Side-chain replacements in a minibinder against an exopolyphosphatase

The target was an exopolyphosphatase / guanosine-5'-triphosphate,3'-diphosphate pyrophosphatase, from a family of enzymes that hydrolyze polyphosphate. Its site combined a largely nonpolar surface of strands and helices with flanking loops and scattered charged residues.

Target sequence: MADVRLAVLDIGSNSVHLLVVDAHVGAPPLPATSHKEVLRLAEYLKDDGSISTYGQNRLVEFVRDSIDIAEDQGSEQILAFATSAIRSAPNGDETIDRIRHETGVELNVMSGEDEARVTFLAVRRWFGWSAGSILLMDIGGGSLELASGRDEYPDAALSLPLGAGRMHRDFLQSDVPSSDEVDGLRKYARHTIGRVAGNLNRVGRPDRMVGSSKTFRSLARIAGAAPSGAGIFVPRELKRKDMPGIIDELVHRTPSQRAALPGVSEARSGQVLAGAIVAEAAMTIFDVSTLRISPWALREGIIMRQLDLLDSSEVLSPTRPGIGALPPPALTMPSNGTSTGGTPDLSSADDAGAAIRPPVPAATAVPTAAAGSGRAAGSKRRK

Starting binder, 64 residues in three helices: MRKLTEEELKEKVTEFYEEYKDIEDEEEFNILAIIFIIMLAKSNGLTTEQEKDLFEYLNELGRR

In silico complex, binder last:
């Protein structure tokens, strides 16, 4: 095994980060270059949630500059990915297409179920084999991902439209919401999770319950977990019994006041209350007393998967002129995903969520069918 | 190439941990740890189970 220089490009909702690493067999890797820029995606959103042309320009410029840096540093491969926050914008697919067209970089953005599977891989490796069967919850801006399994990849994975940002916009219309708004969201979240809980429960009783995402990190911090400066190895937990107090602290504060709480950033201060309510609902439906907080999530899982797919000789050889992210292969139910080099079809038009229940020939729930007013239970596939 | 024993593999993970345990950027630590352990596992022909054991060992070091 010889030396290799890798570039990891991460486009998050609050920052963009390029890390170039020299990797050597048997020695700790050396970071060669680190370039991080604050880019708060929320500052570039129009009233309808779409990304402004100026915001798109800023993303293209950063990706182009990052490619130039990676090439100047002699990187042999670039792993590029973006959070689902970009895809959740109404023009998210257009933005990703523009970046690809103008820079040649294909950003790795997956379906919610594929995100759940890849995040589960990272969580599995963090907690190890001794954790047994894991139940994973991940609350993002647009969706709640749920996954459960005993192996490296989950036996069941699904995505619900219960993200903290989405639920804030749909249910909590004022900076300090009324008790009726809070109760409405709580009931909606419990109902939506309850309709699919059987699909996760059929995997078996989990041995370890895990929360990942900045939402869960923030909630644990409010409850007294160690700050990030204490390092990633300090165990962090979130207990269901603390959730009413956390919600009470959040509900009586404006977003500006919430940002003063430990672990709550200004960028997430508006949606953290909605995230807390969704978290409490999920913990209640799955009878979770304590969640362990994972420091590893989707980013780490994408890197692990890409490295796992590389043969040792392929890691050592430059294989492509130009730079582009390899999209992850579509996850198959067992262990082997069929990879179609560089262009896997991970479009969300697939019915992966509907595969959780035995199909009914009439109609199938679309992931947003849960947004219908409570009686959309018969959302069956017409085809 | 000579494959390392389980004890030698743990020594390598310990060396990594001691080198980077105080790194300020959590995201950089995560990326470095993942690259290191996976490359170490591949170069020694480790099974998925043995690779998971190395990640678990890193976690144990961090909790001490």
């Amino acid at each position: 095994m010889a030396d290799v220089r890798l570039a990891v490009l991460d486009i998050g909702s609050n920052s963009v980060h390029l890390l170039v690493v020299d990797a050597h067999v048997g020695a700790p890797p050396l970071p060669a270059t680190s370039h991080k820029e604050v880019l708060r995606l929320a500052e570039y959103l129009k009233d309808d949630g779409s990304i402004s042309t100026y915001g798109q320009n800023r993303l293209v410029e950063f990706v182009r500059d990052s490619i130039d840096i990676a090439e100047d540093q002699g990187s042999e491969q670039i792993l590029a990915f973006a959070t689902s926050a970009i895809r959740s914008a109404p023009n998210g697919d257009e933005t990703i297409d523009r970046i690809r067209h103008e820079t040649g970089v294909e950003l790795n953005v997956m379906s919610g179920e594929d995100e759940a599977r890849v995040t589960f891989l990272a969580v599995r490796r963090w907690f190890g084999w001794s954790a047994g069967s894991i139940l994973l919850m991940d609350i993002g801006g647009g969706s709640l991902e749920l996954a459960s399994g005993r192996d490296e990849y989950p036996d069941a994975a699904l995505s619900l439209p219960l993200g903290a940002g989405r639920m804030h916009r749909d249910f909590l219309q004022s900076d300090v919401p009324s008790s009726d708004e809070v109760d409405g969201l709580r009931k909606y979240a419990r109902h939506t999770i309850g309709r699919v809980a059987g699909n996760l429960n059929r995997v078996g009783r989990p041995d370890r319950m895990v929360g990942s995402s900045k939402t869960f990190r923030s909630l644990a911090r409010i409850a007294g977990a160690a700050p990030s400066g204490a390092g990633i190895f300090v165990p962090r937990e979130l207990k269901r019994k603390d959730m009413p107090g956390i919600i009470d602290e959040l509900v009586h504060r404006t977003p500006s006041q919430r940002a003063a709480l430990p672990g709550v950033s200004e960028a997430r201060s508006g949606q953290v209350l909605a995230g807390a309510i969704v978290a409490e609902a999920a913990m209640t439906i799955f009878d979770v007393s304590t969640l362990r907080i994972s420091p590893w999530a989707l980013r780490e899982g994408i890197i692990m998967r890409q490295l796992d797919l590389l043969d040792s000789s392929e890691v050592l050889s430059p294989t492509r002129p130009g730079i582009g992210a390899l999209p992850p292969p579509a996850l198959t139910m067992p262990s082997n995903g069929t990879s179609t080099g560089g262009t896997p079809d991970l479009s969300s038009a697939d019915d992966a969520g509907a595969a959780i229940r035995p199909p009914v020939p009439a109609a199938t729930a679309v992931p947003t069918a849960a947004a219908g007013s409570g009686r959309a239970a018969g959302s069956k596939r017409r085809k | 190439m000579r494959k390392l024993t389980e004890e030698e593999l743990k020594e390598k993970v310990t060396e990594f941990y001691e080198e980077y345990k105080d790194i300020e950027d959590e995201e950089e630590f995560n990326i470095l740890a993942i690259i290191f352990i996976i490359m170490l596992a591949k170069s020694n022909g480790l099974t998925t189970e043995q690779e998971k054991d190395l990640f678990e060992y890193l976690n144990e070091l961090g909790r001490r």

All structures were models, and computation rather than experiment decided whether a replacement strengthened binding, weakened it or left it alone. Each candidate was built from and compared with the template, meaning the best design up to that point.

The first candidate carried Y17R, in binder helix 1, and its predicted affinity was essentially unchanged. The tyrosine had rested against target F233, whereas the arginine found no lasting partner. Binder N59 now reached F233, perhaps compensating. The starting design remained the template.

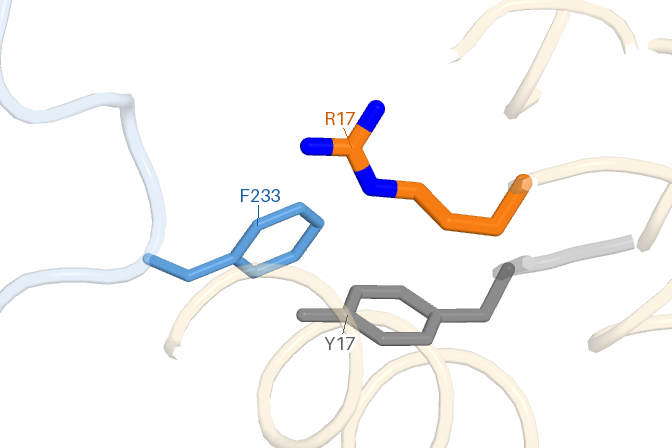
Y17R beside target F233, with the old side chain in gray, the new one in orange and target residues in blue. In every panel, a dashed line is a polar contact in that particular model; the description keeps to bonds found in a majority of the models.

The pair F29Y and F36Y, in helix 2, ranked better. Binder residue 29 still lay against target I232 and F233, and residue 36 against target A27, P28 and P29. Elsewhere, binder R63 gained a hydrogen bond to the backbone of target W126. Tyrosine preserves the aromatic ring and adds a hydroxyl, which may suit a partly exposed position, but neither replacement could be credited alone. Both entered the template.

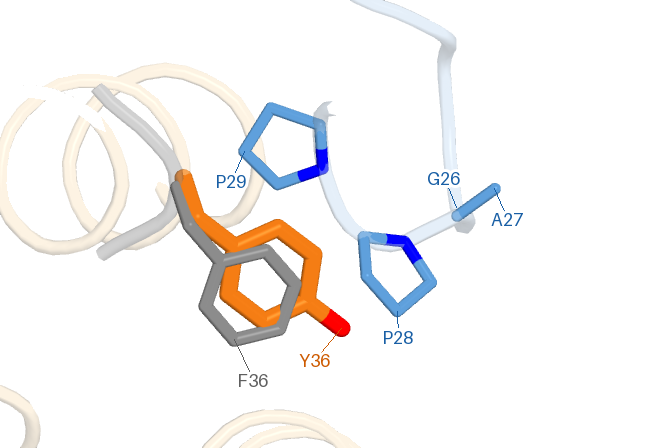
F36Y with target G26, A27, P28 and P29.

With S43A in helix 2 and E56Q in helix 3, the modelled interaction became weaker. Alanine kept the serine's contact with target V25. Binder E56 had only grazed target W129, and the glutamine merely brushed G128 and W129, so the charge was removed without a firm contact in return.

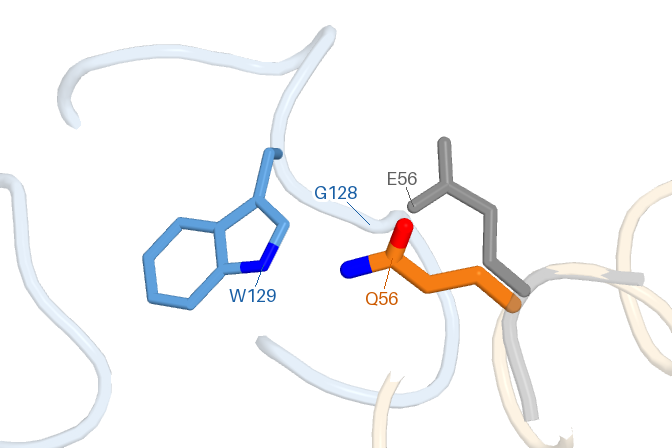
E56Q with target G128 and W129.

E56Q alone was expected to give a much weaker binder. The glutamine hovered near target R125, G128, W129 and S130 without engaging them, and binder E26 lost contact with target S228. These small changes did not explain so large a penalty, but the result suggested that S43A had not caused the preceding loss.

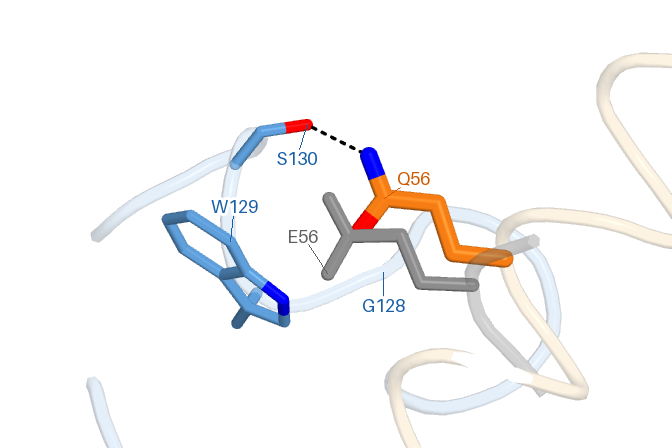
E56Q with target G128, W129 and S130.

Predicted affinity decreased sharply with R63Q, near the end of helix 3. The arginine's hydrogen bond to the backbone of target W126 gave way to one between glutamine and the backbone of target A230. The binder shifted, pulling its Y17 off target F233 and its Y29 off I232 and F233. The new bond apparently could not repay that lost packing.

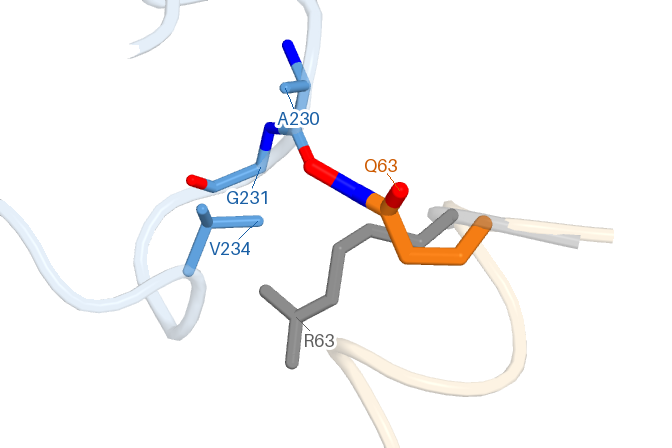
R63Q with target A230, G231 and V234, the old binder overlaid on the new pose.

N30F, in helix 2, was strongly disfavored by the calculation. The asparagine had hydrogen-bonded to target W296, E300 and the backbone of P295. Phenylalanine touched target W126, I232, P295 and W296 but could form none of those bonds, and the salt bridge from binder E26 to target R217 also disappeared.

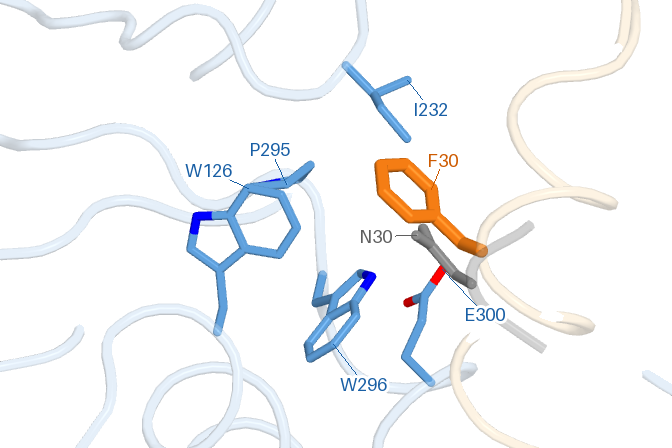
N30F with target W126, I232, P295, W296 and E300.

N30I ranked far worse as well. Isoleucine contacted only target I232, and the same hydrogen bonds and salt bridge were lost. Since nonpolar side chains of different sizes both fared badly, the asparagine's polar amide was probably what mattered. The template kept N30.

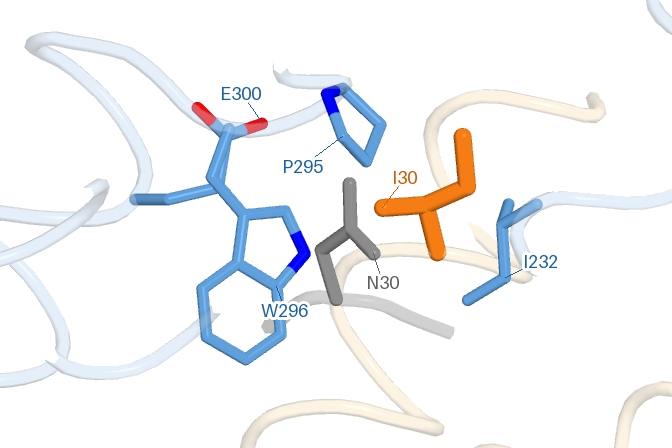
N30I with target I232, P295, W296 and E300.

Combining T48I and E56Q in helix 3 weakened the modelled interaction. Neither threonine nor isoleucine at binder position 48 held a steady contact, and residue 56 lost even its light touch on target W129. The added nonpolar surface seemed to have nothing to cover.

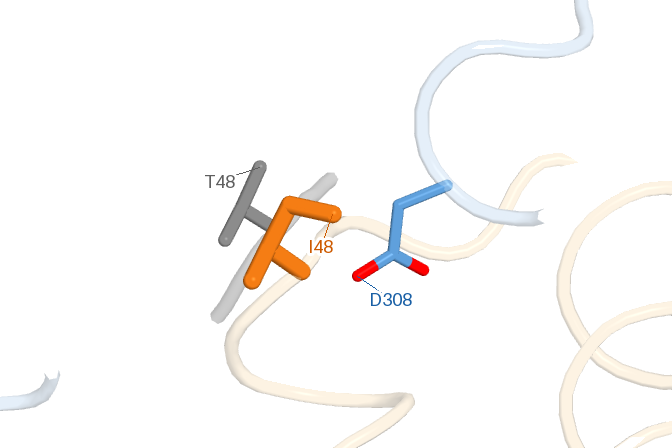
T48I with target D308.

When K52I and E56Q were combined in helix 3, predicted affinity increased greatly. The lysine had touched target W129 and formed a salt bridge with E152. Isoleucine gave up that bridge but nestled among target R125, G128, W129 and E152. Binder Q56 now lay against target G128 and hydrogen-bonded to S130 and the backbones of W129 and S130. Because E56Q alone had been unfavorable, isoleucine probably seated the helix where the glutamine could reach these partners, although K52I was never tested alone. Both were carried forward.

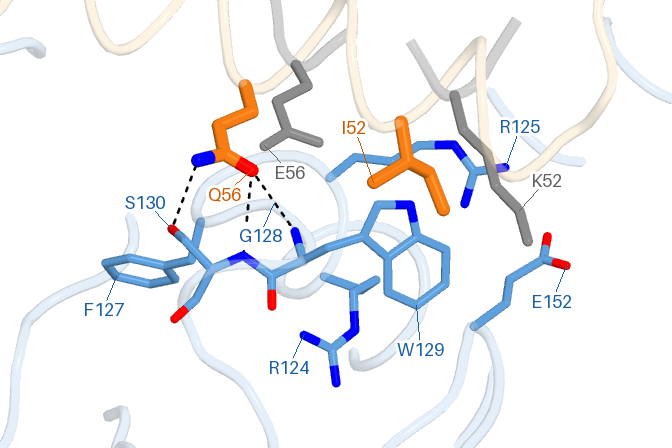
K52I and E56Q with target R124, R125, F127, G128, W129, S130 and E152.

The candidate bearing R63M was expected to be a stronger binder. In this template the arginine only skimmed target F233, whereas methionine lay against both W126 and F233. A flexible, nonpolar chain plausibly suited these aromatic rings better than arginine or the glutamine tried earlier. M63 joined the template.

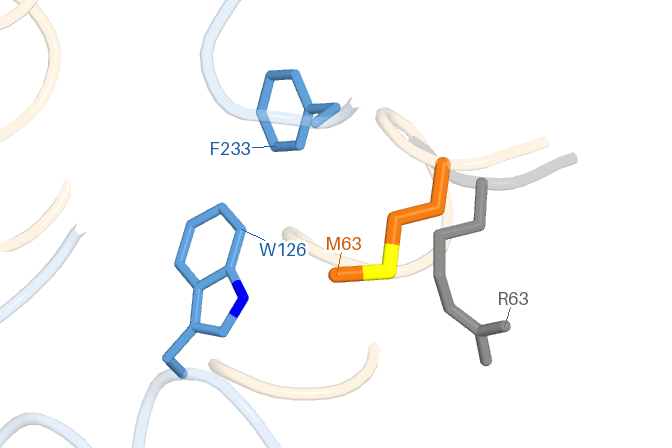
R63M with target W126 and F233.

E28M in helix 2, together with G62L in helix 3, ranked far worse. Methionine kept the glutamate's contact with target L19 and reached P31, but lost the hydrogen bond to S34. Leucine pressed against target F233, which glycine had scarcely touched, while binder Y17 and M63 both left that ring. Crowding or the missing hydrogen bond could have been responsible.

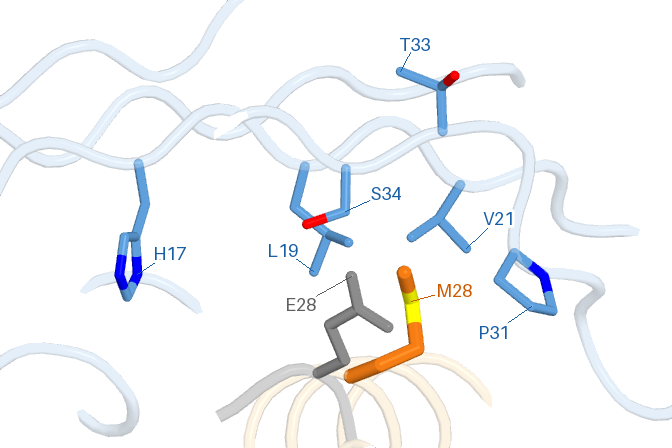
E28M with target H17, L19, V21, P31, T33 and S34.

The modelled interaction became much weaker with E27F in helix 2 and I52D in helix 3. Phenylalanine removed a like-charge approach to target D10 and spread over V8, D10, H17, L19 and R299, but sacrificed the salt bridge to R299. Aspartate formed a salt bridge with target R125, yet lost much of the isoleucine's packing and placed negative charge near target E152. Binder Q56 also lost its bond to the backbone of target S130. The penalty could not be divided between the replacements.

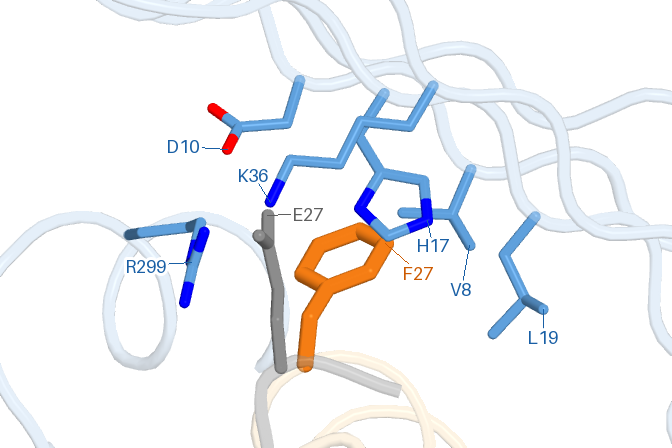
E27F with target V8, D10, H17, L19, K36 and R299.

Y36F in helix 2 and F55L in helix 3 together caused a large decrease in predicted affinity. Binder residue 36 kept its contacts with target A27, P28 and P29. Leucine still touched target R125 and W296 but no longer reached M304, and binder E49 came away from target W129. The smaller side chain may have loosened helix 3, though the missing hydroxyl could also have contributed.

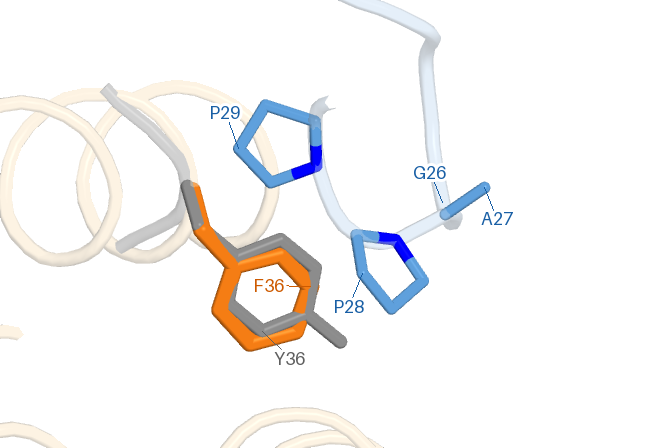
Y36F with target G26, A27, P28 and P29.

The calculation strongly disfavored T48F with G62A, both in helix 3. Phenylalanine extended the threonine's contact with target E152 to R125 and W129, and alanine settled against target F233. Meanwhile, binder Y17 left F233, binder I52 left E152, and binder E49 lost its backbone hydrogen bond to W129. As with G62L, added bulk appeared to displace existing contacts.

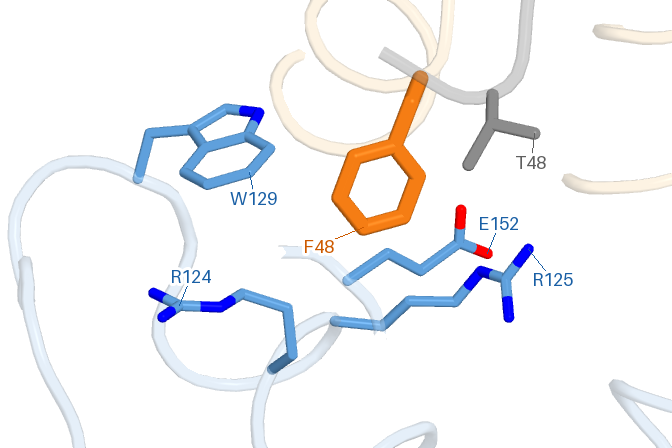
T48F with target R124, R125, W129 and E152.

E28Q in helix 2 with D53H in helix 3 ranked about level with the template. Glutamine exchanged contact with target L19 and the hydrogen bond to S34 for contact with P31, while histidine leaned on target W129, which aspartate had only grazed. Either the effects offset each other or both were small, and neither replacement was retained.

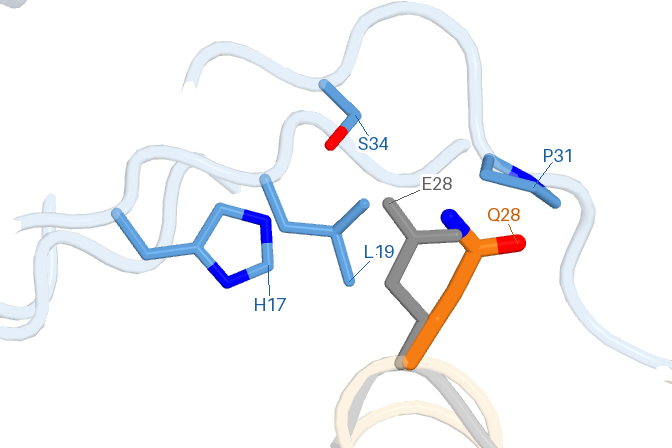
E28Q with target H17, L19, P31 and S34.

The best design overall carried F29Y, F36Y, K52I, E56Q and R63M. It had a confidently modelled interface and was expected to be a much stronger binder than the starting design.

Final sequence: MRKLTEEELKEKVTEFYEEYKDIEDEEEYNILAIIYIIMLAKSNGLTTEQEIDLFQYLNELGMR

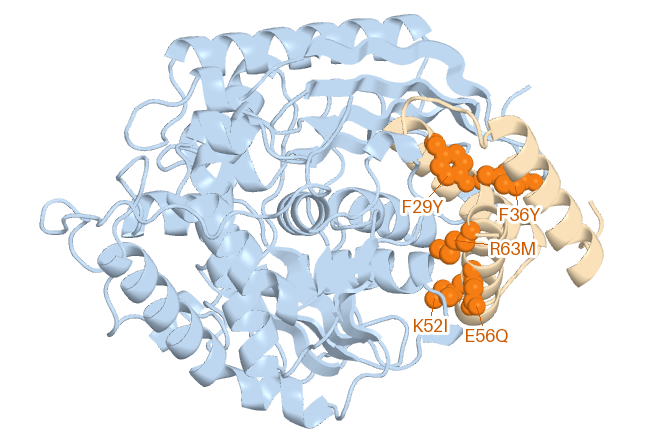
The final complex, with the target in pale blue, the binder in pale orange and the side chains that differ from the start as orange spheres.

The modelled interface rested on binder I31, L32, I34, I35 and I38, which covered target L6, V8, L19, V21, M304 and L307 and were never varied. Around this core, the predictions favored tyrosines at binder positions 29 and 36, taken as a pair, against the target loops, and a hydrogen-bonding asparagine at 30 facing target W296. In helix 3 they favored isoleucine at 52 together with glutamine at 56 along target residues 124 to 130, and methionine at 63 against target W126 and F233. Binder positions 17, 28 and 53 appeared more tolerant.

The predictions disfavored nonpolar residues at binder position 30, glutamine at 63, and glutamine at 56 while lysine remained at 52. On evidence from paired replacements only, they also argued against enlarging binder T48 or G62, shrinking F55, removing the charge of E27 or placing an acid at 52.